Target, Defective in cullin neddylation protein from asterids (possibly a single domain of it): MRKGNNKKGYSNPTSSSYSSASGRAVNEWEYYDQLYNTYANKSCGMIDPEGIERLCSDLQVAHTDVRILMLAWKMQAEKQGYFTLEEWRRGLKRLRADTIAKLKKALPELQQEVRRSTNILDFYTYAFKYCLTGMKKS

Starting nanobody, numbered sequentially like the target: QVQLVETGGGLVQAGGSLRLSCATSGFTFIFNAMGWYRQAPGKERELVASINPRSGTDYADSVKGRFTISRDNAKNTISLEMNSLKPDDTAVYYCNIISPFGRENKNWGQGTQVTVSS

Modelled complex:
């Protein structure tokens, strides 16, 4: 079983010859989860539409920009306007991006990946399904 | 960046018809929902019609059966056909983008004035 389950980050001896500057061992998900919690709505525990807007602002892309849909595709996010922690972990781990700076650097590579002949139809199919839910209320 | 240009407004008698158009650029049109909004003097802007990327539509009760929203993905435009117009429909009409994540684009166009005389 891969290490995929979310656990509290605690100090541990590690195979590394260094301890962190804080003296605390970091599990593989800690920085991904910290970044998630920056955008998650405290009431529902998920990144919601407002959180996605703040994420887009920090990435310096509009929330109408297709690159955010490509990020959602990488996460295989299901509910329009929401990202779960499991979706976030899956997508950002695959992008190797546990900071905004790294995520911003990963966007051009993600665009290239989507444009490959093996991926482009899958992306379009995903994006249309993701965008189907709900008319907006006034 | 994003540009939204509303056209087709004017002065019309009650019972008449108008067709509004919204030209868009600066975003990927086919993945975004779109809406028509209106703002009468002294009132808040309200959503009157919306259309999702697969052309599913929704309408405010006040315009149901009289207004029809449509989209043209080849031209990156939306339209609003307004029939059986009433003086209460008098407003500035705006289009806007509703992102895949449910939020309106921050920047509004100039809008187009619709005036319905009795």
């Amino acid at each position: 079983m891969r290490k995929g389950n979310n656990k509290k980050g605690y100090s541990n001896p590690t195979s590394s010859s260094y301890s962190s500057a804080s003296g605390r061992a970091v599990n593989e998900w800690e920085y991904y989860d910290q970044l998630y919690n920056t955008y998650a709505n405290k009431s529902c525990g998920m990144i919601d539409p407002e959180g996605i807007e703040r994420l887009c602002s920090d990435l310096q892309v509009a929330h109408t920009d297709v690159r955010i849909l490509m990020l959602a595709w990488k996460m295989q996010a299901e509910k329009q306007g929401y990202f779960t922690l499991e979706e976030w972990r899956r997508g950002l781990k695959r992008l190797r991006a546990d900071t905004i700076a790294k995520l911003k650097k990963a966007l051009p590579e993600l665009q290239q990946e989507v444009r490959r002949s093996t991926n482009i139809l899958d992306f379009y199919t995903y994006a249309f399904k993701y965008c189907l839910t709900g008319m907006k209320k006034s | 960046q994003v540009q939204l240009v509303e056209t087709g407004g004017g002065l019309v008698q009650a019972g008449g018809s108008l067709r509004l158009s919204c030209a868009t650029s600066g975003f990927t049109f086919i993945f975004n929902a779109m809406g028509w909004y209106r703002q009468a003097p002294g009132k808040e802007r309200e959503l009157v019609a919306s259309i999702n990327p697969r052309s599913g539509t929704d309408y405010a009760d006040s315009v149901k059966g009289r207004f029809t929203i449509s989209r043209d993905n080849a031209k990156n435009t939306i339209s609003l056909e307004m029939n059986s117009l009433k003086p209460d429909d008098t407003a500035v009409y705006y289009c806007n983008i509703i992102s895949p994540f449910g939020r309106e684009n921050k920047n509004w166009g100039q809008g187009t004035q619709v005036t319905v005389s009795s």

All structures and binding outcomes here came from computational prediction, and none was measured in an assay.

The first step was P53D, in CDR2, and the variant was predicted to bind the target far worse than the starting design. The binder's P53 had rested against target F128 and C131, and with aspartate there the nanobody could not be placed reliably on the target. A likely explanation is that a carboxylate is costly to strip of water against such a nonpolar surface, and losing the rigid proline ring may also have loosened the loop. The starting design remained the template, the best design so far and the base for the next change.

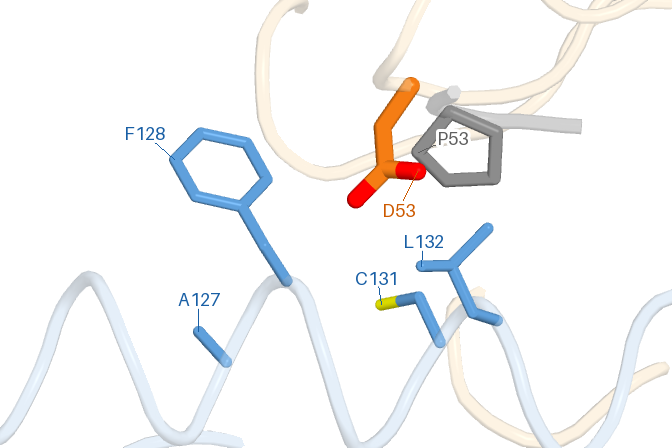
P53D near target A127, F128, C131 and L132, with the old side chain in gray, the new one in orange and the target's residues in blue. The close-ups each come from a single predicted structure, whose polar contacts are dashed; a bond that most other predictions lack is treated as absent in the text.

The predicted outcome for R103I, in CDR3, was a large gain in binding over the template. R103 had lain against target P49 and E50 and formed a salt bridge with target E53. Isoleucine gave up that bridge and the E50 contact, but still touched P49 and E53 and reached target I52 and H63. Nearby, binder F101 picked up target A72, while binder E104 lost its backbone hydrogen bond to H63. A compact hydrophobic side chain seemed to be worth more here than an ion pair, which often contributes little when water can reach it. R103I was carried into the template.

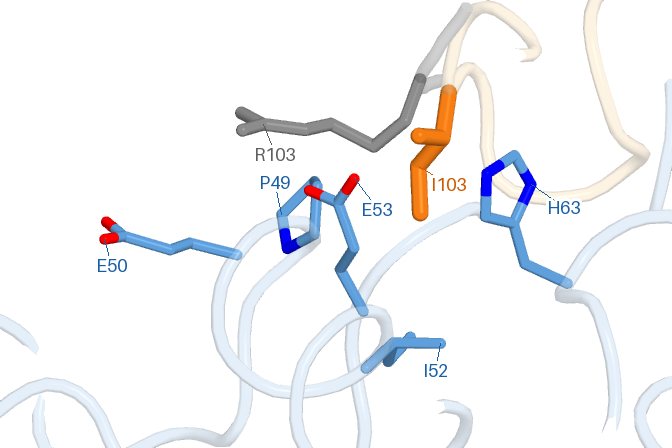
R103I with target P49, E50, I52, E53 and H63.

R54F, when placed in CDR2 of the template, shifted predicted binding unfavorably. The arginine had leaned on target L132, whereas the phenylalanine only grazed target F128. An aromatic ring might be expected to suit these nonpolar neighbors, but in this model it gave up an existing contact without settling into a new one, which may account for the loss. The template kept R54.

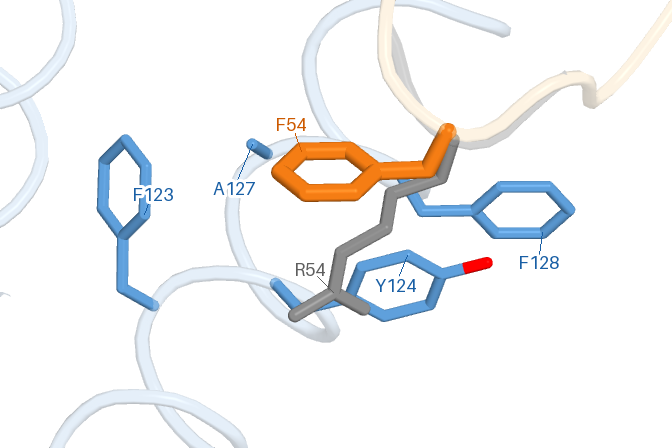
R54F near target F123, Y124, A127 and F128, with the earlier binder overlaid on the new pose.

Taken alone, the CDR3 change F101K was predicted to make binding far weaker than in the template. F101 had sat in a largely hydrophobic pocket lined by target I52, I68, L69, A72, G81, F83 and Y130. The lysine variant had no dependable binding geometry, so its contacts could not be read. Lysine presumably suited the pocket poorly because it replaced a broad, rigid ring with a thin chain ending in a charge. The change was dropped.

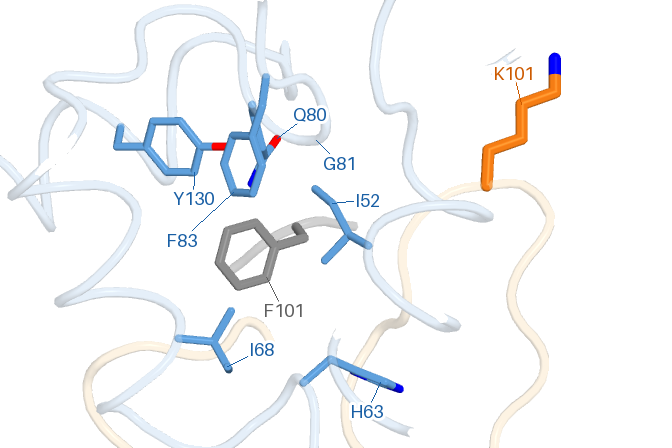
F101K overlaid on the earlier design's pose, among target I52, H63, I68, Q80, G81, F83 and Y130.

At the same position, F101L was expected to weaken the complex greatly. Leucine still reached target I52, I68 and Y130, and its backbone formed a hydrogen bond with the backbone of target G81. It lost the ring's contacts with target L69, A72 and F83, however, and the neighboring binder residue P100 came away from target C131. Hydrophobic character alone thus appeared insufficient, with the pocket favoring the size and flat shape of phenylalanine. F101 stayed in the template.

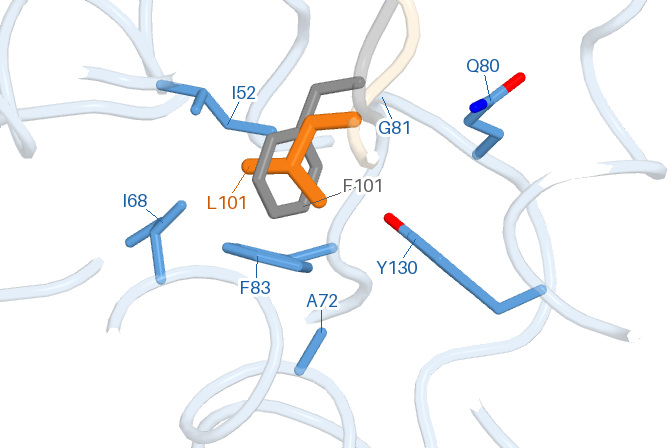
F101L among target I52, I68, A72, Q80, G81, F83 and Y130.

The F101L/I103L/N105G variant, with all its changes in CDR3, bound far worse than the template in the prediction. Beforehand, F101 had filled its pocket, I103 had covered target P49, I52, E53 and H63, and N105 had only brushed target H63 and T64. Afterward, no trustworthy arrangement of the complex emerged. F101L had been damaging by itself and could have been enough to explain this, so the step said little about I103L or N105G. None of the changes was kept.

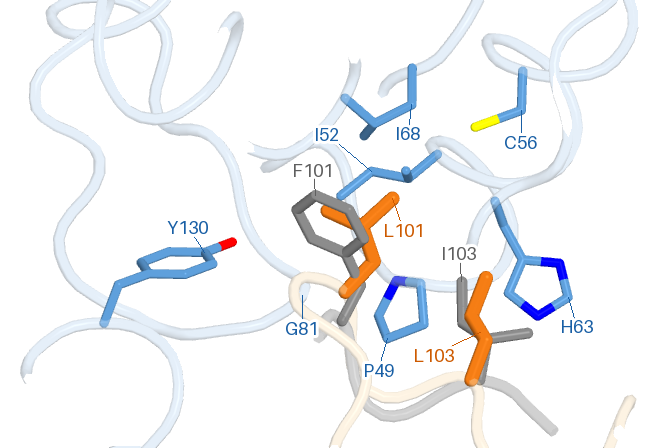
F101L and I103L with target P49, I52, C56, H63, I68, G81 and Y130.

For F31D, in CDR1, the computed outcome against the template was a large loss. F31 had been lodged among target V66, L69, F123, Y124, A127 and F128, a hydrophobic patch rich in aromatic rings. Aspartate retained only V66. The effect spread to the other loops, as binder P53 lost target F128, binder R54 lost target L132, and binder S99 no longer packed against target H63. This suggested that F31 was an anchor that helped seat the whole nanobody, a role a short, charged side chain could not fill. The template was unchanged.

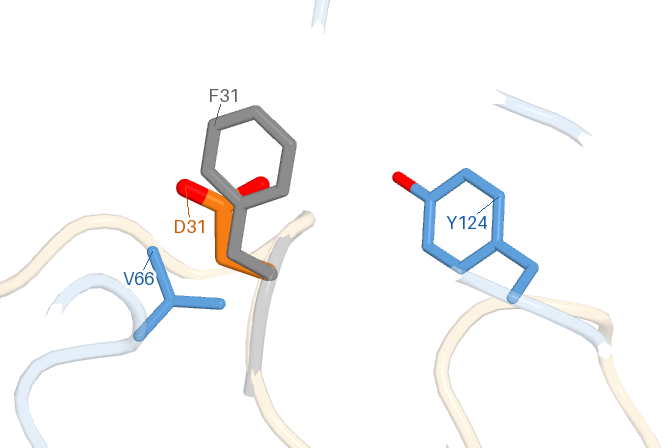
F31D beside target V66 and Y124, with the earlier binder overlaid on the new pose.

P100F, when placed in CDR3 of the template, left predicted binding about where it was. Proline had contacted target L69 and C131 and made a backbone hydrogen bond to target Q80. Phenylalanine preserved all of these and extended over target H63, T64, D65 and V66, while binder G56 gained a backbone hydrogen bond to target S138. At the same time, the adjacent F101 lost target L69 and A72. The added surface may have been offset by poorer seating of F101, so a longer set of contacts did not mean a better design. P100 was retained.

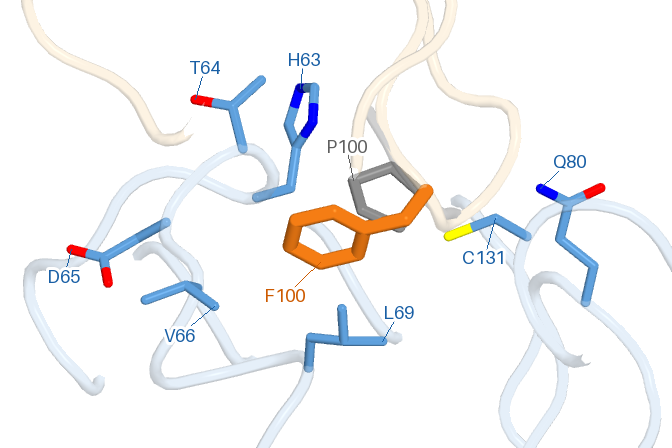
P100F with target H63, T64, D65, V66, L69, Q80 and C131.

On its own, G56I in CDR2 gave a variant predicted to bind the target more tightly than the template. Glycine had made no consistent contact with the target, and isoleucine came lightly against target L132 and M135. A little extra hydrophobic cover at the edge of the interface may have helped, as may a stiffer loop once the glycine was gone, but contacts this faint did not fully explain the gain. G56I joined R103I in the template.

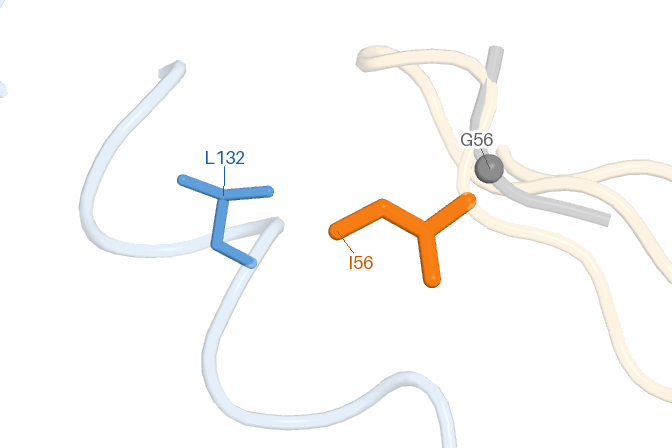
G56I next to target L132.

R54F, now made in the template carrying I56, was expected to weaken the complex greatly. Here the arginine had rested on target F128 and L132, and the phenylalanine touched the same residues. The visible difference lay in CDR1, where binder F31 lost its contact with F128. The new ring may have competed with F31 for that residue, although this alone hardly explained the size of the drop. The change was not kept at this step.

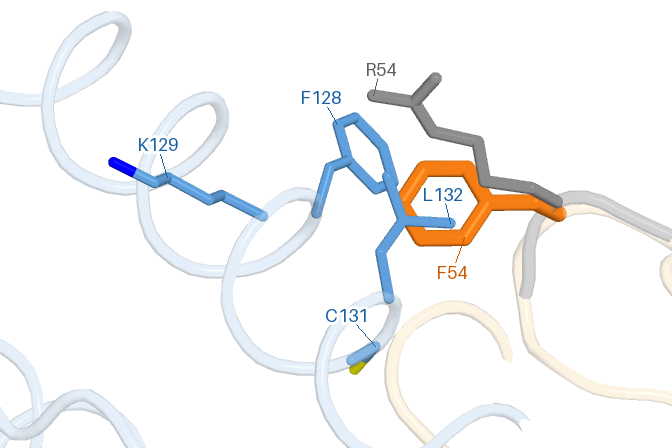
R54F with target F128, K129, C131 and L132.

The I30R/R54F/P100L variant, with a change in each CDR, was predicted to bind better than the template. Binder position 30 stayed peripheral: isoleucine had skimmed target Y124 and F128, and arginine skimmed only Y124. Where R54 had touched target F128 and L132, F54 now lay against target A127, F128 and C131. L100 kept the proline's contacts with target L69 and C131 but not the backbone hydrogen bond to target Q80.

The surrounding contacts shifted too. Binder T28 formed a backbone-to-backbone hydrogen bond with target T64, and it both packed against target V66 and hydrogen-bonded to that residue's backbone. Binder F31 and P53 let go of target F128, and binder S99 stopped packing against target H63. Since R54F alone had twice been unfavorable, its companions may have allowed a slightly different seating that accommodated the ring, but no single change could be credited. All three entered the template.

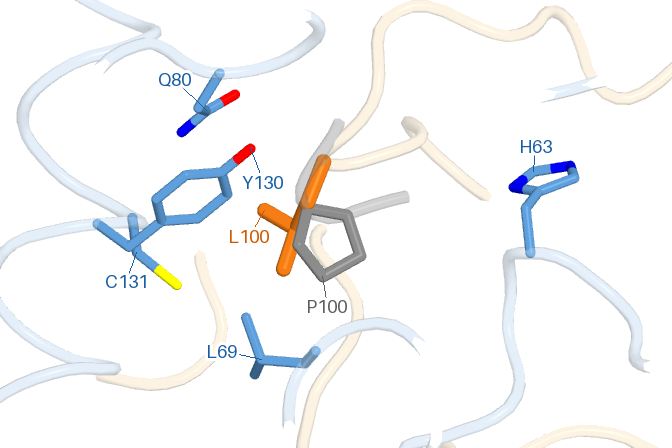
P100L with target H63, L69, Q80, Y130 and C131.

The modelled outcome for F101M, compared with this new template, was a large loss. Methionine touched the same target residues as the phenylalanine had, namely I52, I68, L69 and Y130. Elsewhere, binder T28 lost its backbone bond with target T64, and binder F54 and L100 both left target C131. New packing of binder S99 against target H63 and T64, and a backbone hydrogen bond from L100 to target Q80, did not compensate. A flexible chain could apparently reach the pocket walls without filling the space or steadying the binder as the ring did. F101 was kept.

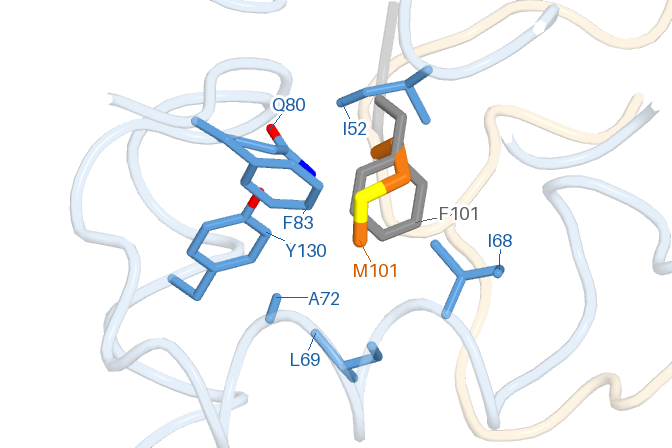
F101M among target I52, I68, L69, A72, Q80, F83 and Y130.

F31Y/P53R/G102A, when placed in the template, shifted predicted binding sharply for the worse. F31 had been nestled against target V66, L69, F123, Y124 and A127, P53 had touched target C131, and G102 in CDR3 had just reached target P49. The variant could not be positioned on the target with any certainty. A hydroxyl in the hydrophobic patch, a long charged chain beside C131 and a methyl group in a tight stretch of loop were all plausible causes, and this step could not separate them. The changes were discarded.

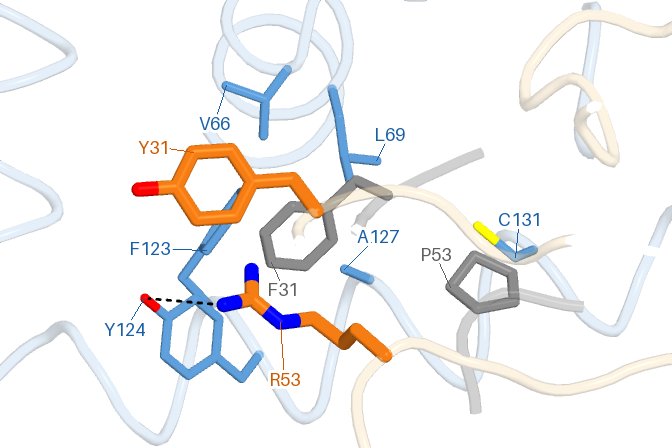
F31Y and P53R with target V66, L69, F123, Y124, A127 and C131.

Taken together, the CDR3 changes S99E/F101N/G102Y were predicted to leave the nanobody bound far less tightly than the template. S99 had hydrogen-bonded to target H63, F101 had occupied the pocket at target I52, I68, L69 and Y130, and G102 had lain at the edge of target P49. No reliable complex was obtained for the variant. A small polar asparagine in place of the ring was the likeliest cause, given the other results at position 101, though the larger side chains on either side may have contributed. The template stayed as it was.

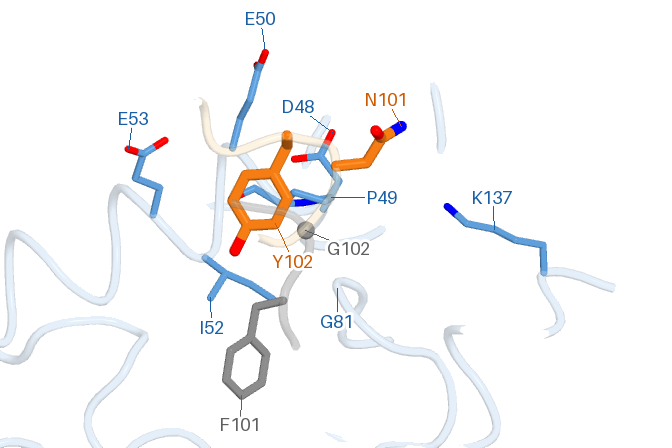
F101N and G102Y overlaid on the earlier design's pose, near target D48, P49, E50, I52, E53, G81 and K137.

F27I/N32R/G102P, spanning CDR1 and CDR3, was expected to weaken the complex severely. F27 had made only glancing contact with target T64, as had G102 with target P49, but N32 had packed against T64 and hydrogen-bonded to its backbone. The variant's placement was too uncertain to show new contacts. Arginine may have been too long for the asparagine's close fit, and proline may have forced an unsuitable turn next to F101, but neither change was tested alone. Nothing was carried forward.

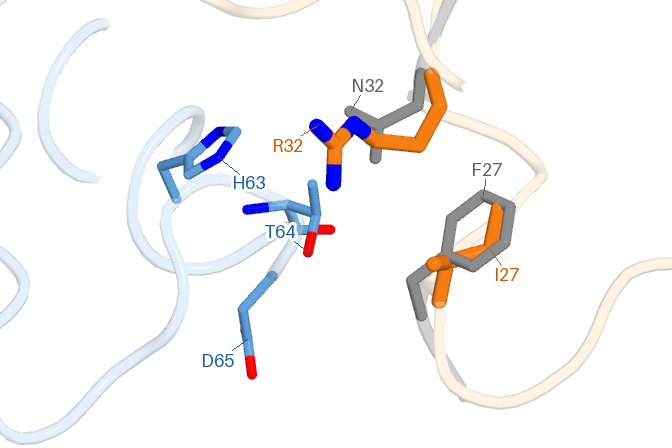
N32R and F27I overlaid on the earlier design's pose, beside target H63, T64 and D65.

The L100M variant was computed to bind far worse than the template. Leucine had touched both target L69 and C131, whereas methionine kept L69, lost C131 and regained the backbone hydrogen bond to target Q80. Binder S99 gained packing against target H63, binder F101 reached target G81, and binder K106 formed a salt bridge with target E53. Despite these additions, the backbone bond between binder T28 and target T64 disappeared, just as it had with F101M. That bond and the C131 contact may have mattered more to this template than the new interactions did. L100 was kept.

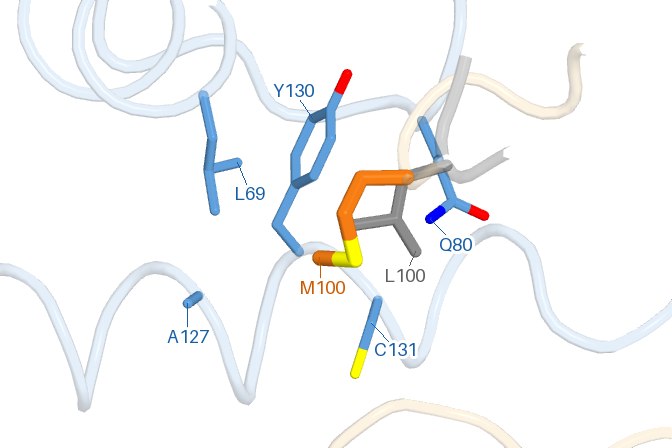
L100M with target L69, Q80, A127, Y130 and C131.

The best design overall carried I30R/R54F/G56I/P100L/R103I. It was predicted to bind far better than the starting nanobody, and its interface was modelled with confidence.

Final sequence: QVQLVETGGGLVQAGGSLRLSCATSGFTFRFNAMGWYRQAPGKERELVASINPFSITDYADSVKGRFTISRDNAKNTISLEMNSLKPDDTAVYYCNIISLFGIENKNWGQGTQVTVSS

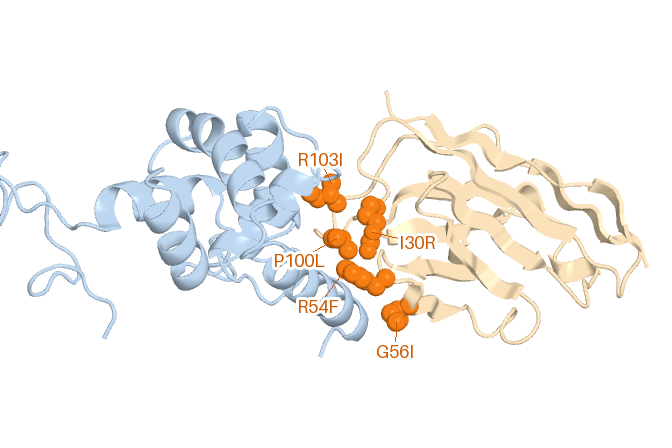
The whole final complex, with the target in pale blue, the binder in pale orange and the side chains that differ from the start as orange spheres.

The predictions favored a mostly hydrophobic interface built around two binder phenylalanines: F101 in the pocket formed by target I52, I68, L69 and Y130, and F31 against target V66, L69, F123, Y124 and A127. At binder position 103, isoleucine against target I52, E53 and H63 was much preferred to a salt-bridging arginine, and at position 56 isoleucine was preferred to glycine. Around target C131, the favored arrangement used the binder's nonpolar P53, F54 and L100, with the last two supported only as a set with R30. Hydrogen bonds completed the interface, from binder T28 to the backbone of target T64 and V66, from binder N32 to the backbone of T64, and from binder S99 to target H63.

The predictions argued against aspartate at binder positions 31 and 53, methionine in place of L100, R54F on its own, and every replacement tried for F101, even hydrophobic leucine and methionine. Changes to G102 appeared only in unfavorable combinations, which made glycine the cautious choice there without showing it to be required.